Client: The target is a bacterial plasmid stabilization protein.

Target sequence: MKYNIELAQEAAADVDELFYADKKLLARILKKIESLADNPREGKALTGNHKGEFSLRVGAYRIVYELNTSGHIIFILTIKHRKHVY

Starting binder: MVESLLAALRERRGRIAPDDESPHLRELWGSLSEAIAFVERHPEEVERELERYRAAGGSPRAGRRFHEILAAIAGDPAFRYPARDILMAFQ

This is the structural model for those sequences.
């Protein structure tokens, strides 16, 4: 079952920042995101105000995404350093 | 080249219900629809920009530059980073 990856505008901006700041880290993060296509529920399911969203960690960064099973879509919402997400 | 772009955009939109419960996916559906309409309305301009991109040594796999061209043509930065093209560009 192959899922497609889509980025929200905020996640796309986060990717752009990482591309100029640290391409090696971005490559690691994107490789982890690609792995979601084969295992969409790998992330930790969130609760409360973020119910329906998942969180996946890559080093000090946190990838937040939502999953649409009917459309086979993994929708990446943000890619933030976890210490900067208060 | 335009035909392949339209097919890809339509396939991406077709995965999303226009009234999906997710406000994020409804927004994406709308952005894809605007991109499709723009390409349909301006096929020669889009084709010229794609050819210019390719002649300069760019490729669709370069991702970022292609989507920057599309964003400039459409006047909407929402088309800058389709996740799949970005992931393929970094592989």

Consultant: Every structure and binding outcome discussed here is computed rather than measured.

Client: What comes of changing the binder's R to E at position 61 and R to F at position 84?

Consultant: Predicted binding is reduced. Neither the starting binder nor this variant has a reliable placement on the target, so contacts cannot explain why.

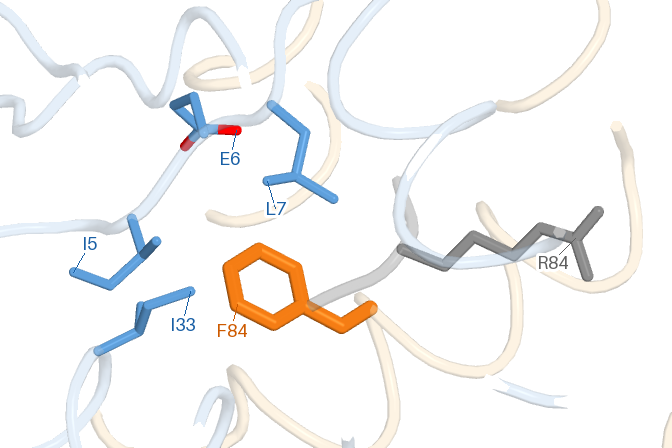
R to F at position 84 with target I5, E6, L7 and I33, showing the old side chain in gray, the new in orange and target residues in blue. The close-ups each come from a single predicted structure, whose polar contacts are dashed; the description keeps to bonds found in a majority of the models.

Client: And R to L at position 15, A to D at position 83 and L to A at position 87?

Consultant: These reduce predicted binding. With helices 1 and 5 altered, the pose is still uncertain.

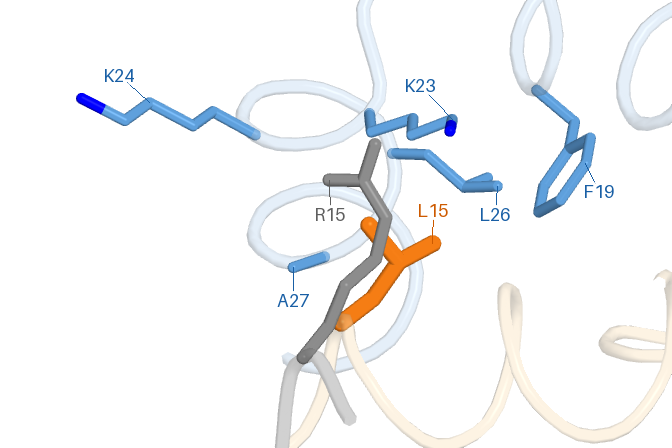
R to L at position 15, with target F19, K23, K24, L26 and A27.

Client: What about H to K at position 24, A to Q at position 78 and F to L at position 90?

Consultant: Again predicted binding is reduced, with no dependable interface to interpret.

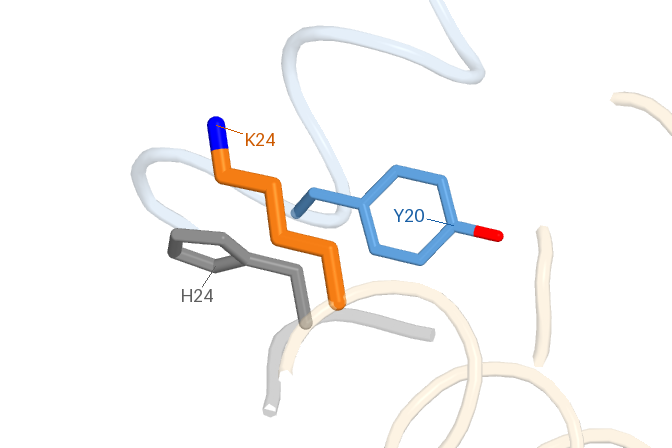
H to K at position 24, with target Y20.

Client: S to Y at position 22, R to H at position 64 and Q to N at position 91?

Consultant: That variant has reduced predicted binding. Its substitutions, at two loop positions and in helix 4, leave the docking unresolved.

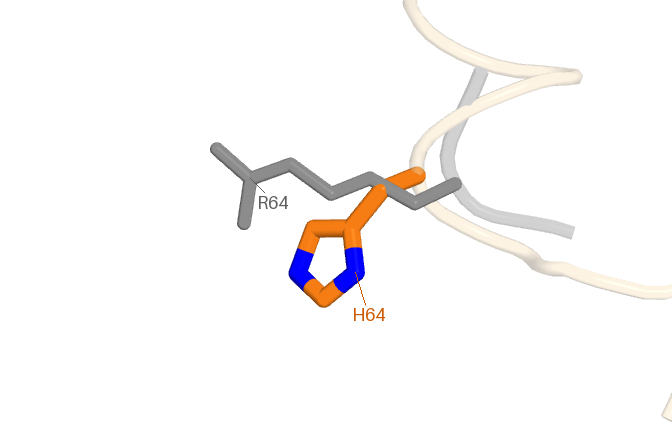
R to H at position 64, with no target residue near enough to draw.

Client: How about L to Y at position 32 with R to F at position 84?

Consultant: The pair reduces predicted binding. Aromatic rings in helices 2 and 5 yield no clear pose here, and the starting binder remains the incumbent.

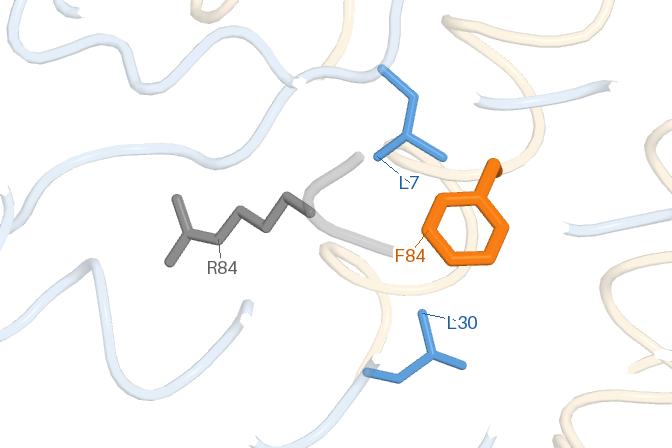
R to F at position 84, with target L7 and L30.

Client: And L to Y at position 32, R to Y at position 84 and D to L at position 85?

Consultant: Predicted binding is greatly improved, and all three substitutions pass into a new incumbent with a well-defined pose. Binder Y32 in helix 2 lies against target E6 and hydrogen-bonds to it, pairing a hydroxyl donor with an acidic residue. In helix 5, Y84 rests on the small hydrophobic target A12, while L85 has no consistent contact. The previous variant also has Y32, so the difference lies in Y84, L85 or both, perhaps working with Y32.

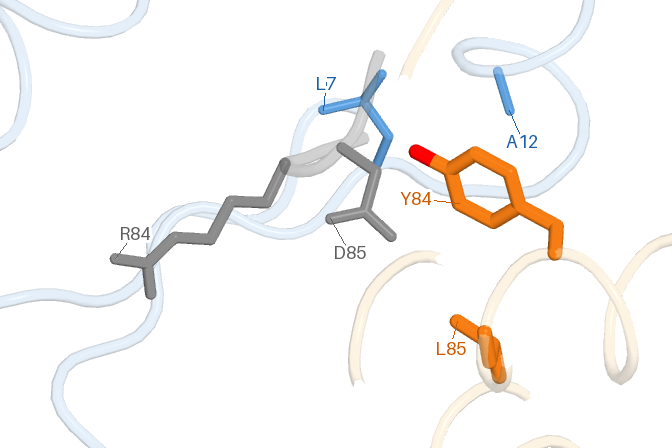
R to Y at position 84 and D to L at position 85, with target L7 and A12.

Client: From there, Y to R at position 32, R to Q at position 64 and H to L at position 67?

Consultant: Predicted binding is sharply reduced, and the pose becomes uncertain. In the incumbent, Y32 bonds to target E6, while helix 4 sets H67 against target D16 and lets R64 graze target Y20. Leucine may suit that acidic neighbor poorly, but no substitution is isolated.

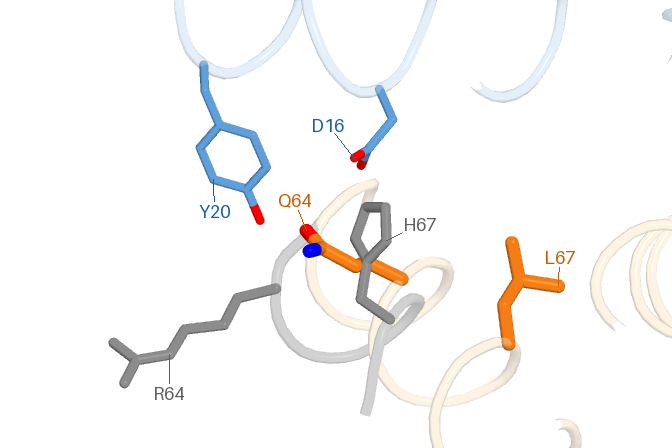
R to Q at position 64 and H to L at position 67, with target D16 and Y20.

Client: L to Q at position 25 with Y to T at position 81?

Consultant: Together they greatly reduce predicted binding, leaving no trustworthy pose. The incumbent's L25 in helix 2 sits against target N68 and F75. Its Y81 in helix 5 lies along target A8 and Q9 and hydrogen-bonds to the target backbone at L7. Threonine is probably too short to do likewise.

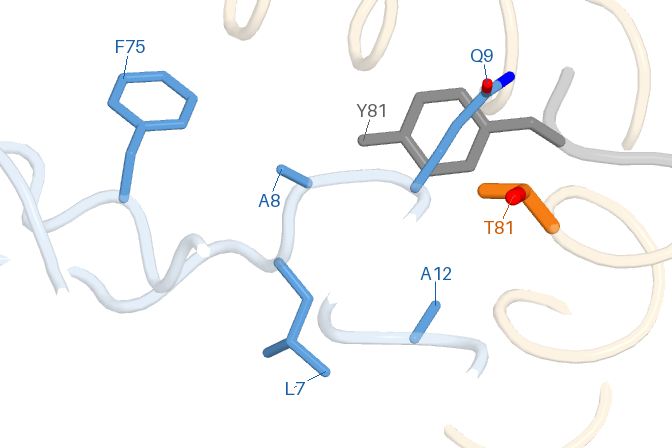
Y to T at position 81, with target L7, A8, Q9, A12 and F75.

Client: What of L to F at position 25 with Y to R at position 81?

Consultant: Predicted binding is much reduced, and the placement is unclear. Phenylalanine keeps position 25 hydrophobic, whereas arginine puts a flexible, charged chain where a ring meets target A8 and Q9. That seems the likelier cause.

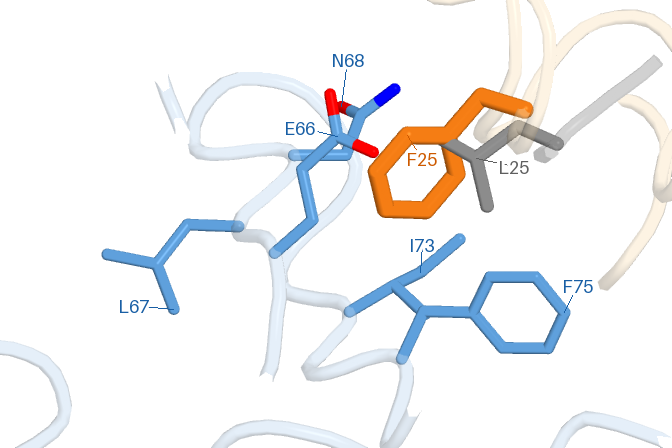
L to F at position 25, with target E66, L67, N68, I73 and F75.

Client: R to S at position 15, L to F at position 28 and Y to W at position 81?

Consultant: This set strongly reduces predicted binding, and no firm pose emerges. The incumbent's R15 in helix 1 touches target N4 and I73 and hydrogen-bonds to the backbone of target G71, while its L28 meets target E6 and F75. Serine may lack the reach, and the bulkier side chains at 28 and 81 may not fit.

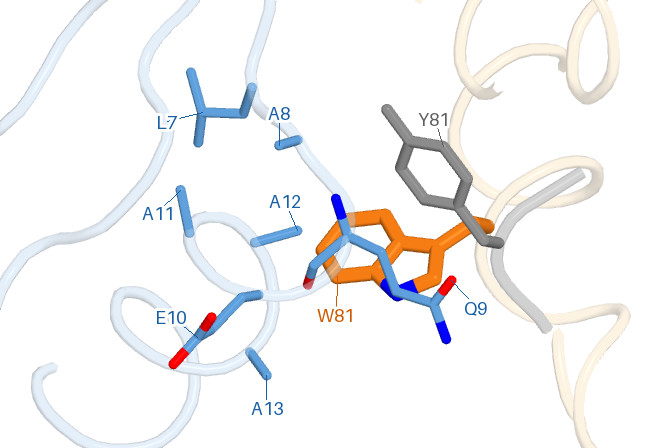
Y to W at position 81, with target residues L7 through A13.

Client: How does L to S at position 25 fare with Y to M at position 32?

Consultant: Predicted binding is essentially unchanged, so the incumbent stays. Binder S25 keeps target F75 but loses N68, and M32 only brushes target E6, without the hydrogen bond. The pose shifts: binder R15 loses its bond to target G71 and binder H24 leaves target F75, while binder R64 gains packing and a hydrogen bond with target Y20. That gain may offset the losses.

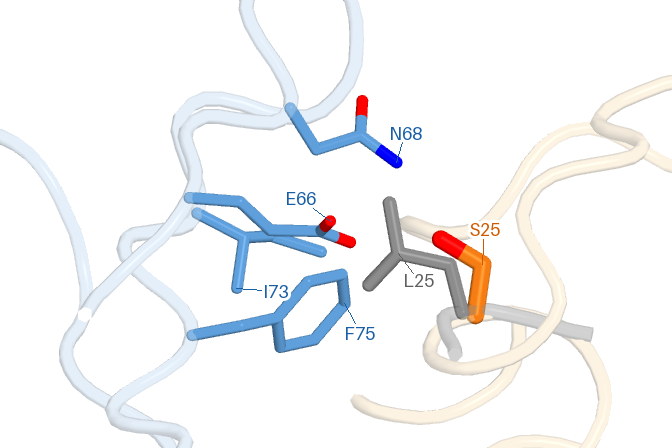
L to S at position 25, with target E66, N68, I73 and F75.

Client: R to P at position 15 and L to P at position 25?

Consultant: Predicted binding is heavily reduced, with no reliable docking. Both original residues touch the target from helices, and proline, lacking a backbone hydrogen-bond donor, may distort those helices.

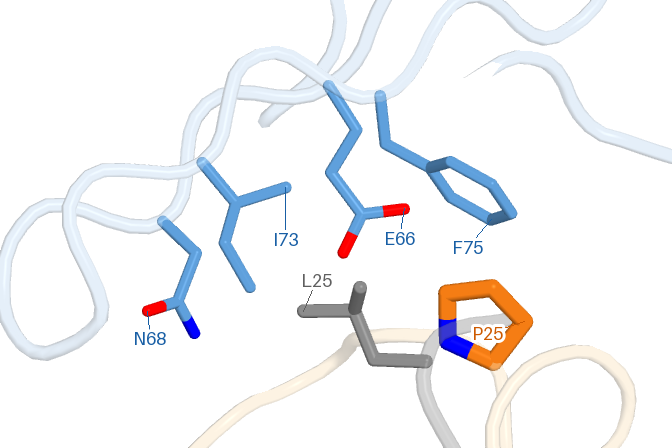
L to P at position 25, with target E66, N68, I73 and F75.

Client: And A to S at position 62 with Y to T at position 81?

Consultant: They reduce predicted binding greatly and leave the pose in doubt. Binder A62 has no lasting target contact, which points to the loss of Y81's packing and its bond to target L7.

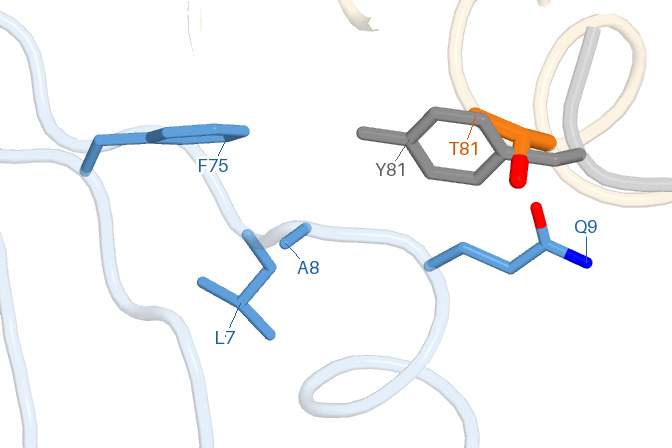
Y to T at position 81, with target L7, A8, Q9 and F75.

Client: I to V at position 16, A to E at position 62 and Y to H at position 81?

Consultant: Here too predicted binding is sharply reduced and the pose unsettled. Valine shortens a binder loop residue that rests on target I73, and histidine may fall short of the target's L7 backbone. The new charge at 62 could also matter.

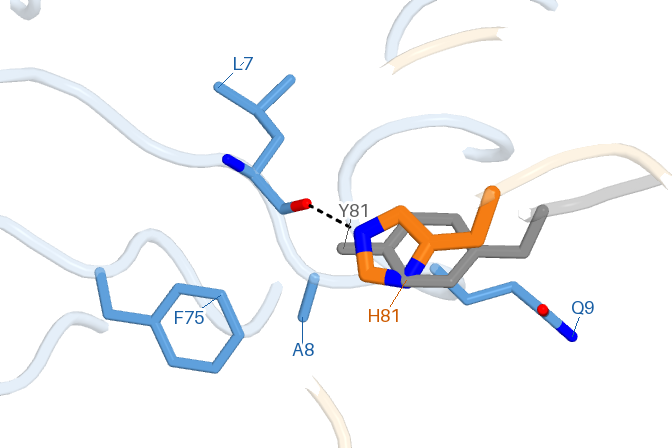
Y to H at position 81, with target L7, A8, Q9 and F75.

Client: What about R to K at position 15, H to R at position 24 and Y to F at position 81?

Consultant: Predicted binding is reduced by a wide margin, without a credible placement. Phenylalanine lacks the hydroxyl that presumably bonds to target L7. However, the variant also replaces R15 and the H24 ring, which nestles against target E66, F75 and L77, so the cause is not isolated.

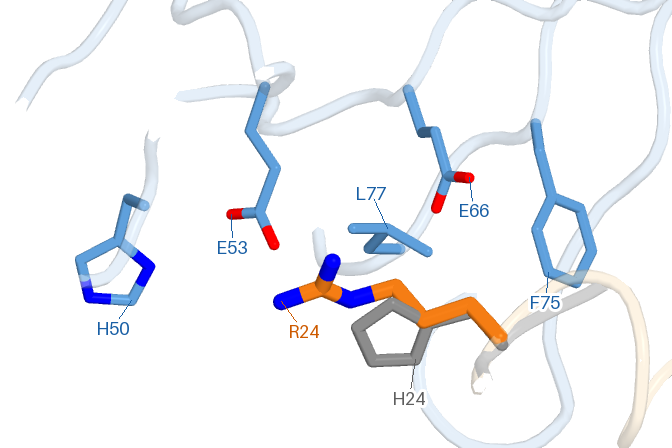
H to R at position 24, with target H50, E53, E66, F75 and L77.

Client: S to D at position 22 with H to L at position 24?

Consultant: The result is greatly reduced predicted binding, in a different pose. In the incumbent, loop residue S22 hydrogen-bonds to target E66, which aspartate would likely repel. Instead, binder D22 forms a salt bridge with target K24, and binder L24 lies against target A27, R28 and K31. These contacts apparently cannot make up for the old ones.

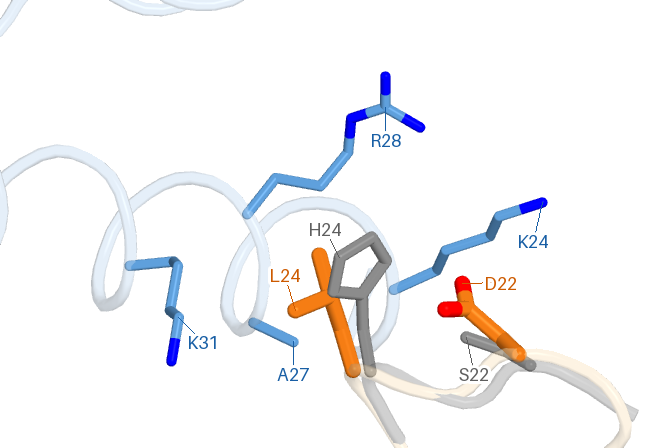
H to L at position 24 and S to D at position 22, with target K24, A27, R28 and K31.

Client: And L to F at position 25 with G to W at position 63?

Consultant: Predicted binding is greatly improved, making this the incumbent. Binder F25 keeps leucine's contacts with target N68 and F75 and adds E66, L67 and I73. Binder H24 trades packing against target E66 for a hydrogen bond, while R15 loses its bond to target G71. Binder G63 skims target F19, but W63 has no persistent contact. The broader coverage by F25 is the likelier explanation, though W63 may contribute. It also suggests that arginine at 81 accounts for the earlier F25 variant's decline.

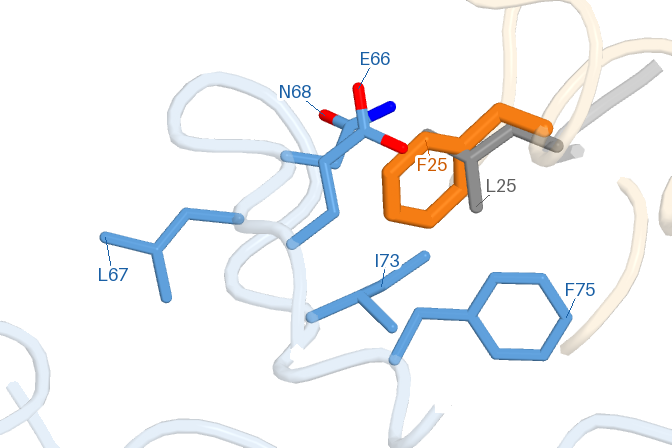
L to F at position 25, with target E66, L67, N68, I73 and F75.

Client: Which design ranks highest overall?

Consultant: This incumbent, carrying F25, Y32, W63, Y84 and L85. Its modelled interface is confident, and predicted binding is greatly improved over the start.

Its sequence: MVESLLAALRERRGRIAPDDESPHFRELWGSYSEAIAFVERHPEEVERELERYRAAGGSPRAWRRFHEILAAIAGDPAFRYPAYLILMAFQ

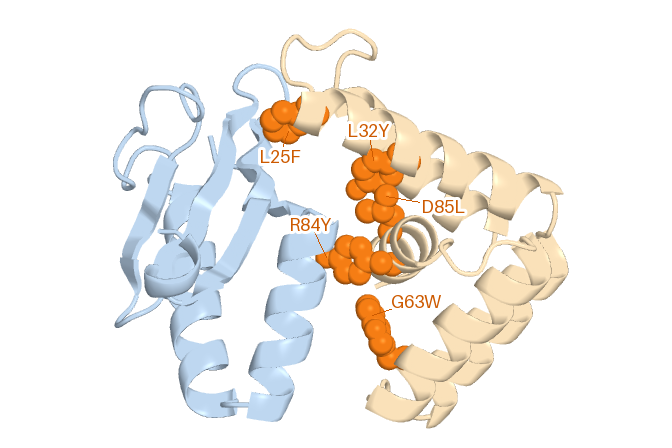
The whole final complex, with the target pale blue, the binder pale orange and side chains that differ from the start as orange spheres.

Client: So what does this target want from a binder?

Consultant: The predictions favor aromatic and hydrophobic side chains against its strands, bordered by hydrogen bonds. Binder H24, F25 and L28 gather around target F75, with R15 and I16 on target I73. Binder S22 and H24 offer polar partners to target E66, as D20 does to target N68 and Y32 to target E6. Tyrosine is favored at 81, where it both packs and reaches the target backbone, and the ring of Y84 covers target A12.

Positions 25 and 32 show some latitude, since serine and methionine are tolerated together. Although the substitutions always come in combination, the predictions argue against replacing Y81, putting proline in the contacting helices, or pairing an acidic residue at 22 with leucine at 24.